User: The target is adenosine 5'-phosphosulfate reductase.

Target sequence: MSETFVRQWGGTSTTPAHGLSPEDVRRLNAEFAERPAEALLQWALERFHPRIALASSFGAEDVVLIDMLWRLQPQARVFTLDTWRLPTETYDVMDRVRERYGIAVEIYTPDPDEVAEMVRAHGYNLMYRSVELRKLCCHVRKVRPLARALAGLDAWITGLRREQAVTRAHVAKIEWDAAHGGRVKLNPLADWSWEQVWAYIRRHDVPYNVLHDRGYPSIGCAPCTRAVQPGEDPRAGRWWWERNPALQECGLHVADDPARVPITLSSREDMAASSA

Starting minibinder: GFKEDMEEFFEEYKELAIEYAGEEEVLEKIEKQFLKDAEEFLEDHEPNEEEKEEFMVYKDIMLSFIRSMADIPF

Predicted structure:
Amino acid sequence: MSETFVRQWGGTSTTPAHGLSPEDVRRLNAEFAERPAEALLQWALERFHPRIALASSFGAEDVVLIDMLWRLQPQARVFTLDTWRLPTETYDVMDRVRERYGIAVEIYTPDPDEVAEMVRAHGYNLMYRSVELRKLCCHVRKVRPLARALAGLDAWITGLRREQAVTRAHVAKIEWDAAHGGRVKLNPLADWSWEQVWAYIRRHDVPYNVLHDRGYPSIGCAPCTRAVQPGEDPRAGRWWWERNPALQECGLHVADDPARVPITLSSREDMAASSA
Amino acid sequence: GFKEDMEEFFEEYKELAIEYAGEEEVLEKIEKQFLKDAEEFLEDHEPNEEEKEEFMVYKDIMLSFIRSMADIPF
């Protein structure tokens, strides 16, 4: 396989220095498949520290990982994306975690000129007007800052769990992250239930976001997060105004004509328009 | 030939995944269609063992890419 082709698909201009192939990562994932989260974290810290960090949104899963990392390596690195639109309660838990563990969380903010230009052109609450404007907002406030946070890393850790959503059923404990330059992505809680997360928090008296007590199983930017009702999907409170059955059908039409998919990619605007 | 068709197939899915970055539900549907189309691609082209091995490497990378575009932890 062409080295140029792999680099093009990595999605970043920087290349990690870990030296692991996708095949190596698959083998490691199989090795750790049935092992506890702490064993995976111990191995990852020994392998990658200090070029590894937890990406923390300070939700329940993330504060569990912070407590585990602190117990294993008090100098473990944690970063967050401060979008400037987070709930007050999220900033409160960040301060409580800082006080509890003595960690210096690495803060990545959006580019202020990009935010100012976006808001001048489209308003502060542009995310409610269209899917395309919500994607612009997330790109400016989250995607670009994440790229900056990852630039110096060989590996990163997330709080993703398979149980969080049907779309996450395939989350592996160790992944080759093609979208982020082939960095190693670690999901130590991939096989944890919500009950296991909260059992850990209670057992170790871990500081957590008070919004979880108010019916918020998933917490992002304040404008894009609401409480869910009992029985609702845990992520029903994220971007809820965009939930439209027509959007779910749009992706299915990409390959309706098997002889043609290559040519039709230049017309993908038709699919984006129909999904809005 | 096979290699040209294969590279075009994966480039089209890469562009599609980028277009819907962060759209978890749409990207799940794209993933399912990708896996179906990848299987049909192999059936239609009947690659030799070397060609099939190369295709499977690209398939794994593309699958990782689609999933990573869907799984933003913020």
């Amino acid at each position: 396989m062409s080295e140029t082709f792999v680099r093009q698909w990595g999605g970043t201009s920087t290349t990690p220095a870990h030296g692991l192939s996708p095949e190596d990562v698959r083998r490691l994932n199989a090795e750790f498949a049935e092992r506890p989260a702490e064993a995976l974290l111990q191995w990852a810290l020994e392998r990658f520290h200090p070029r590894i960090a937890l990406a923390s949104s300070f939700g329940a899963e993330d504060v569990v990982l912070i407590d585990m990392l602190w117990r294993l390596q008090p100098q473990a690195r944690v970063f967050t994306l401060d979008t400037w639109r987070l709930p007050t309660e999220t900033y409160d838990v960040m301060d409580r975690v800082r006080e509890r563990y003595g960690i210096a969380v690495e803060i990545y903010t959006p580019d202020p000129d990009e935010v100012a230009e976006m808001v001048r052109a489209h308003g502060y609450n542009l995310m409610y007007r269209s899917v395309e404007l919500r994607k612009l907002c997330c790109h400016v406030r989250k995607v670009r800052p994440l790229a900056r946070a990852l630039a110096g890393l060989d590996a990163w850790i997330t709080g993703l769990r398979r149980e969080q959503a049907v779309t996450r059923a395939h989350v592996a404990k160790i992944e080759w992250d093609a979208a982020h330059g082939g960095r190693v992505k670690l999901n130590p809680l991939a096989d944890w239930s919500w009950e296991q997360v909260w059992a850990y928090i209670r057992r170790h008296d871990v500081p957590y976001n008070v919004l979880h007590d108010r019916g918020y199983p998933s917490i992002g930017c304040a404008p894009c997060t609401r409480a869910v009702q009992p029985g609702e999907d845990p992520r029903a409170g994220r971007w809820w105004w965009e939930r439209n059955p027509a959007l779910q059908e749009c992706g299915l039409h990409v390959a309706d004509d098997p002889a043609r998919v290559p040519i039709t990619l230049s017309s993908r605007e038709d699919m984006a328009a129909s999904s809005a | 030939g096979f290699k040209e068709d294969m590279e075009e197939f994966f480039e089209e899915y890469k562009e599609l995944a980028i277009e819907y970055a962060g759209e978890e539900e749409v990207l799940e549907k794209i993933e399912k269609q990708f896996l179906k189309d990848a299987e049909e691609f192999l059936e239609d082209h009947e690659p030799n063992e070397e060609e099939k091995e190369e295709f499977m490497v690209y398939k794994d990378i593309m699958l990782s890419f689609i999933r990573s575009m869907a799984d933003i932890p913020f």

Reply: All structures and changes in binding described here are predictions, not measurements.

User: The first step makes K29A and M62A in the binder. K29, in helix 2, has no lasting partner, while M62, in helix 3, rests on target W9. What does this do to predicted affinity?

Reply: It leaves it about the same, so the starting design stays. The binder moves somewhat, A29 meets target V261, and A62 still reaches W9. Neither long side chain seems essential.

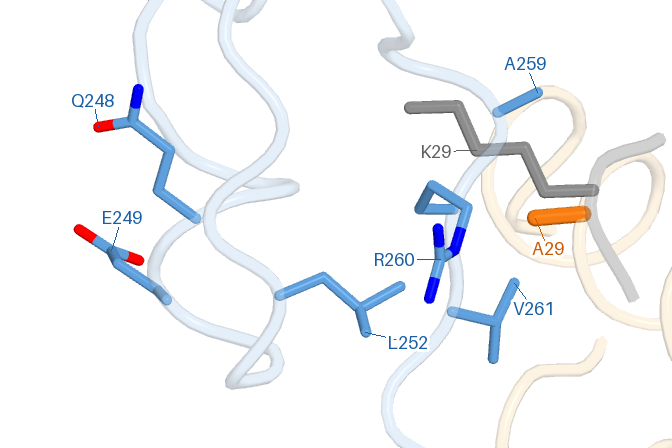
K29A near target L252 and V261, with the old side chain gray, the new one orange and target residues blue. The close-ups each come from a single predicted structure, whose polar contacts are dashed; the text goes by what most predictions agree on, which may be fewer bonds.

User: Next come E8I, E12M and F74S. In helix 1, E8 is free and E12 grazes target L265. The terminal F74 nestles among target A55, S56, S57, F79, T80 and L81. Is predicted binding worse or better?

Reply: Worse, so these are dropped. The variant cannot be placed reliably. Serine would leave the phenylalanine's pocket largely empty, a plausible cause, though the other substitutions may contribute.

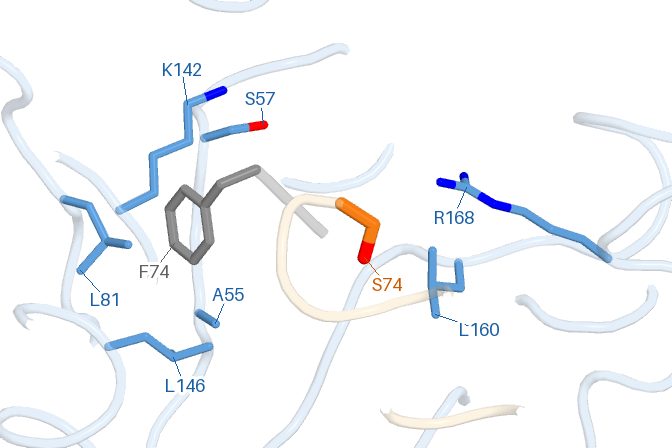
F74S laid onto the earlier design's pose, near target A55, S57 and L81.

User: Y20, in helix 1, brushes target K135, K29 is unpartnered, and S64, in helix 3, hydrogen-bonds to the backbone of target W176 and A178. True or false: Y20L, K29V and S64I strengthen binding.

Reply: False; predicted binding is far weaker, with no dependable placement, and all are discarded. Isoleucine cannot make serine's side-chain hydrogen bonds and may crowd that backbone, but its effect is not isolated.

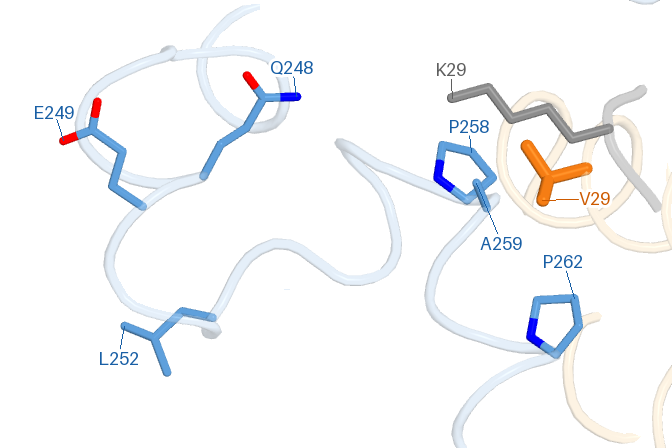
K29V near target Q248, E249 and L252.

User: Binder E24, in helix 2, forms salt bridges with target R168 and R235. What does E24Q do to modelled affinity?

Reply: It raises it greatly, giving the best design so far. Q24 only skims target T167, R235 and W239, and the binder resettles. Binder A21 and G22 gain backbone hydrogen bonds to target K135 and R134, and binder E23 meets target V131, while binder K14, S64 and S68 lose hydrogen bonds. The benefit may come from this overall rearrangement, since Q24's own contacts do not explain it.

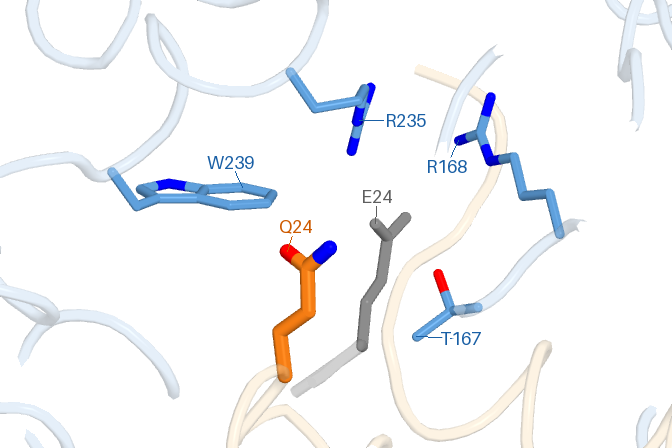
E24Q with target T167, R168, R235 and W239.

User: In that design, D71 in the binder's tail pairs with target R168 and R235. Is predicted binding worse or better with D71S?

Reply: Far worse, so D71 stays. No convincing complex emerges. Serine is short and uncharged, and because this substitution comes alone, it suggests that the arginines need an acidic partner here.

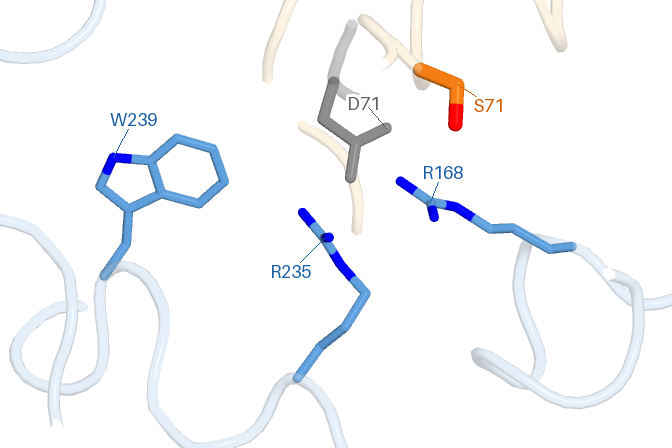
D71S with target R168, R235 and W239.

User: Binder K14 lies against target W9, and E28 against target T167. F74 fills its pocket, with backbone hydrogen bonds to target K142 and R238. True or false: K14R, E28A and F74Y strengthen binding.

Reply: False; computed binding is far weaker, and none is kept. The binder docks differently, with R14 on target F5 and A28 hardly reaching T167. Y74 leaves the pocket for target R134, K135, H139 and V143. The pocket may not accommodate a hydroxyl, though the other substitutions could also drive the move.

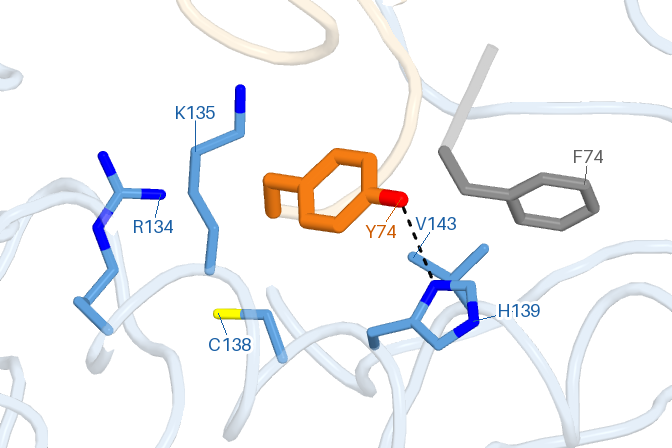
F74Y near target R134, K135, H139 and V143, with the old binder laid onto the new pose.

User: Binder K29 still lacks a regular partner. What does K29L do to predicted affinity?

Reply: It leaves it essentially unchanged and is not adopted. L29 meets target L247 and L252, and binder E25 and E31 gain hydrogen bonds, while binder L35 loses target H170. Extra hydrophobic contact at this apparently peripheral position brings no net benefit.

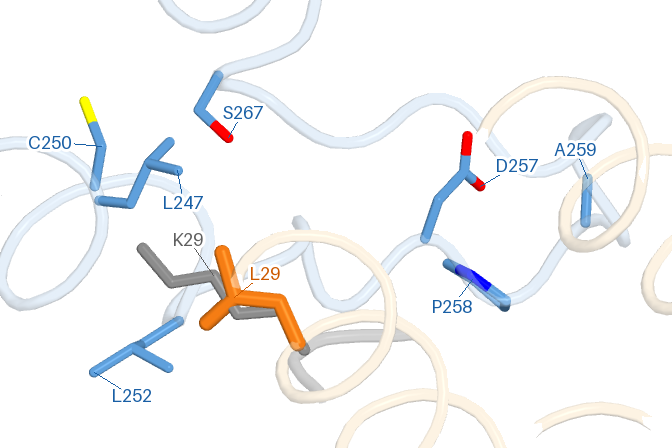
K29L near target L247 and L252.

User: Binder L35, in helix 2, touches target H170, and F65, in helix 3, sits against target W9, A178 and A179. Is modelled binding worse or better with L35Y and F65L?

Reply: Worse, so both are dropped. The binder shifts, and Y35 keeps H170, but L65 retains only A179. Binder V57 and L63 also lose target R26 and H170, respectively. Leucine may be too small to span the patch, although L35Y could share the blame.

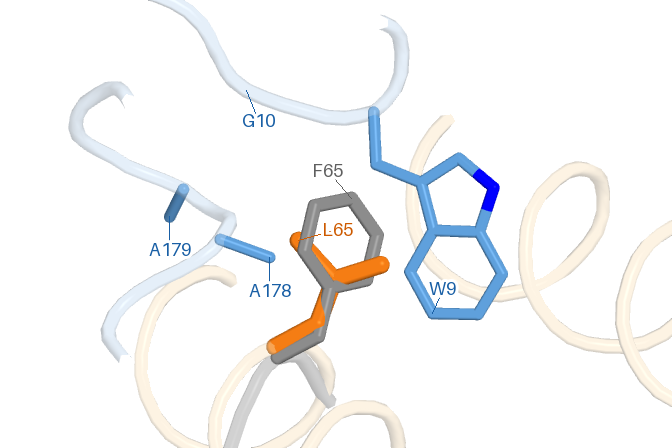
F65L with target W9, A178 and A179.

User: Binder E40, in helix 2, makes no persistent contact. True or false: E40Q strengthens binding.

Reply: False; predicted binding is about the same, and E40 stays. Q40 is equally unengaged, so charge here probably matters little. Elsewhere, target R235 trades its salt bridge with binder D71 for one with E28.

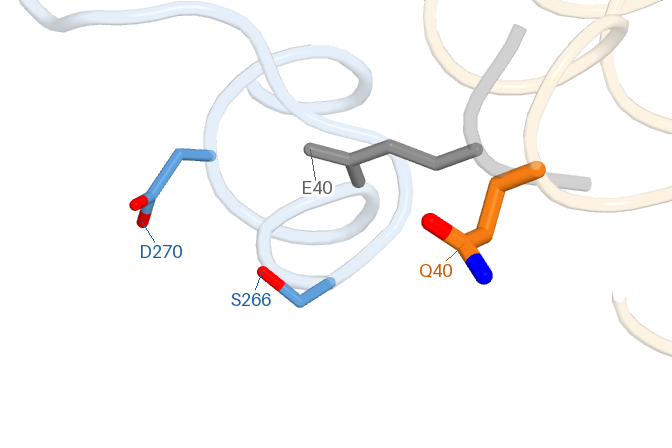
E40Q near target S266 and D270.

User: Binder Q33, in helix 2, is free. V57, in helix 3, touches target P22, E23 and R26, and F65 lies on target W9, A178 and A179. What do Q33R, V57T and F65Y do to computed affinity?

Reply: They reduce it sharply and are discarded. R33 reaches target I263, T57 loses E23, and Y65 loses W9. The shifted binder gains contacts near the target's C-terminus, but its R67 loses a salt bridge to target E175. Adding hydroxyls at two nonpolar contact positions may be costly, though no substitution is isolated.

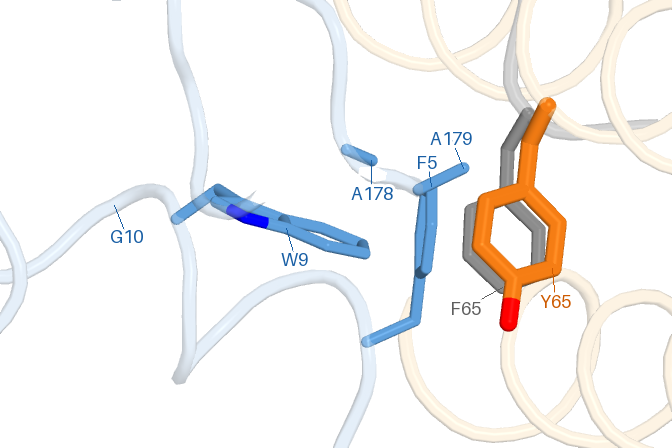
F65Y with target F5, W9, A178 and A179.

User: In helix 3, I61 sits among target V6, W9, P22 and W176, and M62 touches W9. Is predicted binding worse or better with I61E and M62Q?

Reply: Far worse, with no trustworthy docking, so neither is kept. Burying a charge among hydrophobic residues is the likelier problem, since position 62 earlier tolerated alanine.

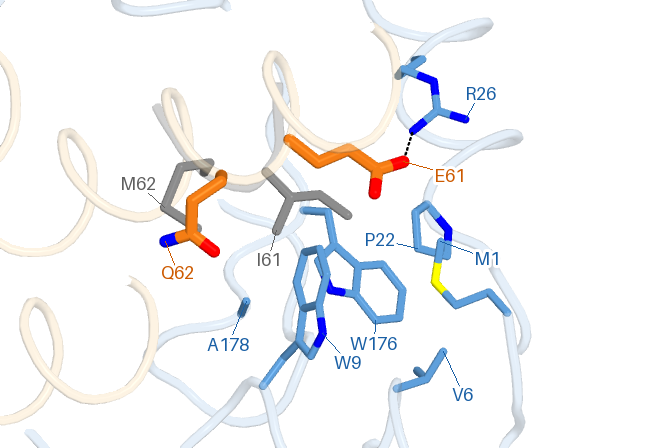
I61E and M62Q near target V6, W9, P22 and W176.

User: Binder K14, in helix 1, leans on target W9, and I61 occupies that same hydrophobic patch. True or false: K14A and I61V strengthen binding.

Reply: True, predicted binding improves, making this the best design so far. A14 still touches W9, and V61 keeps V6, W9 and W176 while releasing P22. Binder E7 and F10 gain contact with target F5, and F10 with W9 too. Smaller nonpolar side chains may let the helices sit closer, but the credit cannot be divided.

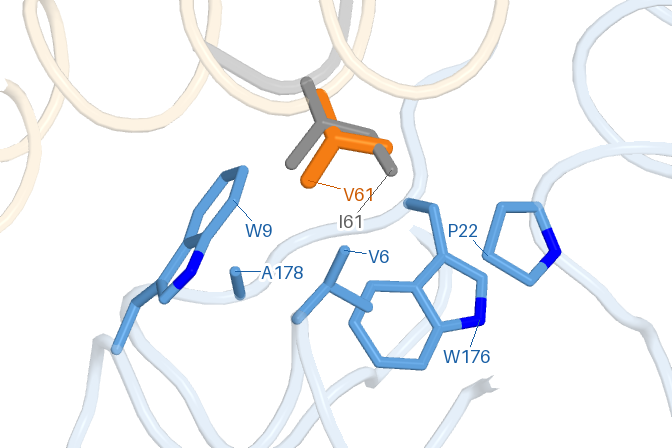
I61V with target V6, W9, P22 and W176.

User: Along helix 3, M56 grazes target R26, V57 contacts target M1, P22, E23 and R26, and S68 skims target D177, A179 and K185. What do M56D, V57F and S68R do to expected affinity?

Reply: They reduce it greatly and are dropped. Without a reliable complex, the cause is uncertain. Phenylalanine and arginine may be too bulky for these positions, and arginine would bring positive charge near K185.

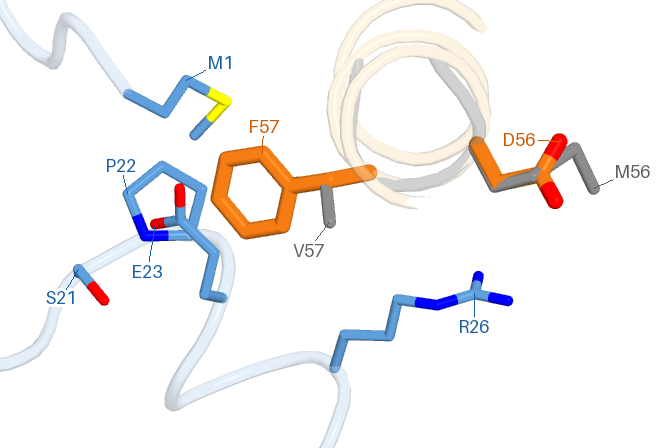
V57F and M56D laid onto the earlier design's pose, near target P22, E23 and R26.

User: Binder A21, in a loop, has a backbone hydrogen bond to target K135. Q24 hydrogen-bonds to target R235 and touches W239. R67, in helix 3, touches target V171 and pairs with E175, but lies near the positive K185. Is predicted binding worse or better with A21E, Q24E and R67T?

Reply: Better, and this becomes the best design so far. E21 keeps the backbone bond, E24 forms a salt bridge with R235, and T67 hydrogen-bonds to the backbone of target T167. As the binder adjusts, its E28, A70 and D71 gain target V166, T167 and W239, respectively. Less positive charge may suit this basic surface, though no substitution earns the credit alone. Glutamate's return at 24 suggests that its value depends on the surrounding arrangement.

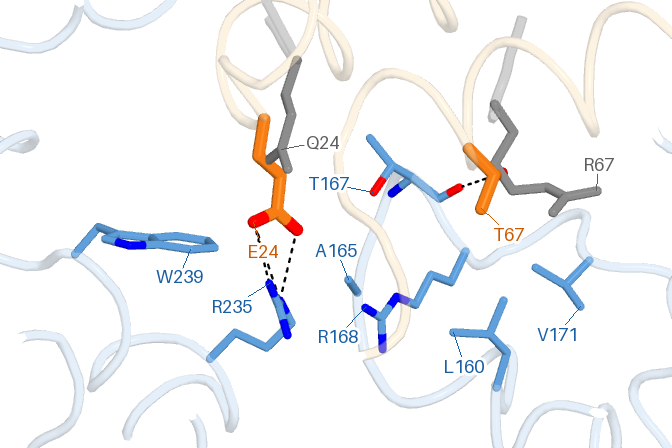
R67T and Q24E near target T167, R168, V171 and R235.

User: Binder Y58, in helix 3, rests against target W9. True or false: Y58L strengthens binding.

Reply: False; modelled binding is essentially unchanged, so Y58 stays. With a shift of the binder, L58 meets target S2 and F5, and binder K3 reaches target M1. One nonpolar contact seems to stand in for another.

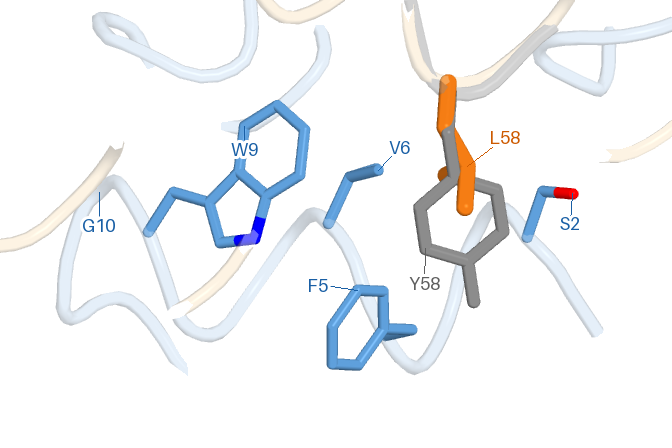
Y58L with target S2, F5 and W9.

User: Which design is best overall?

Reply: The one carrying K14A, A21E, I61V and R67T, with position 24 back to glutamate. It is predicted to bind far better than the start, and its modelled interface is confident.

Its sequence: GFKEDMEEFFEEYAELAIEYEGEEEVLEKIEKQFLKDAEEFLEDHEPNEEEKEEFMVYKDVMLSFITSMADIPF

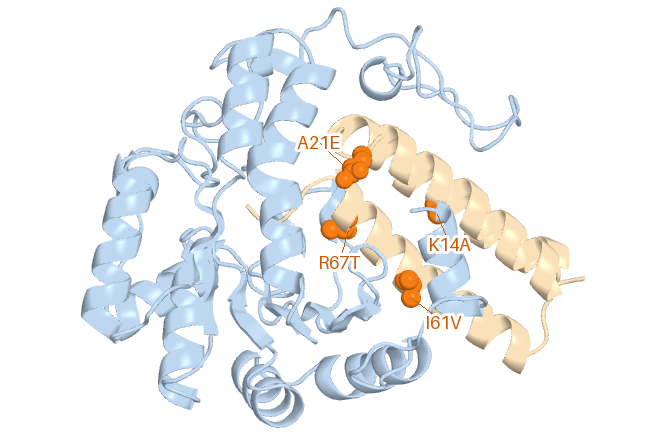
The whole final complex, with the target pale blue, the binder pale orange and side chains that differ from the start as orange spheres.

User: What does this target want from a binder?

Reply: The predictions favor a nonpolar face on helix 3, with compact V57 and V61 and aromatic F65 covering target F5, W9, P22, W176, A178 and A179. They also favor phenylalanine at binder position 74, in the pocket around target F79 and L81.

Aspartate at binder position 71, facing target R168 and R235, has the clearest single-substitution support. Position 24 can be glutamine or glutamate, depending on context. The best design also has backbone hydrogen bonds from positions 21 and 22 to target K135 and R134, alanine at 14, and small polar residues at 64 and 67. Positions 29, 40, 58 and 62 tolerate some change.

The predictions argue against removing the charge at 71. Less certainly, because these substitutions came in groups, they disfavor charge at 61, bulk at 57, 64 or 68, and replacing the phenylalanine at 65 or 74.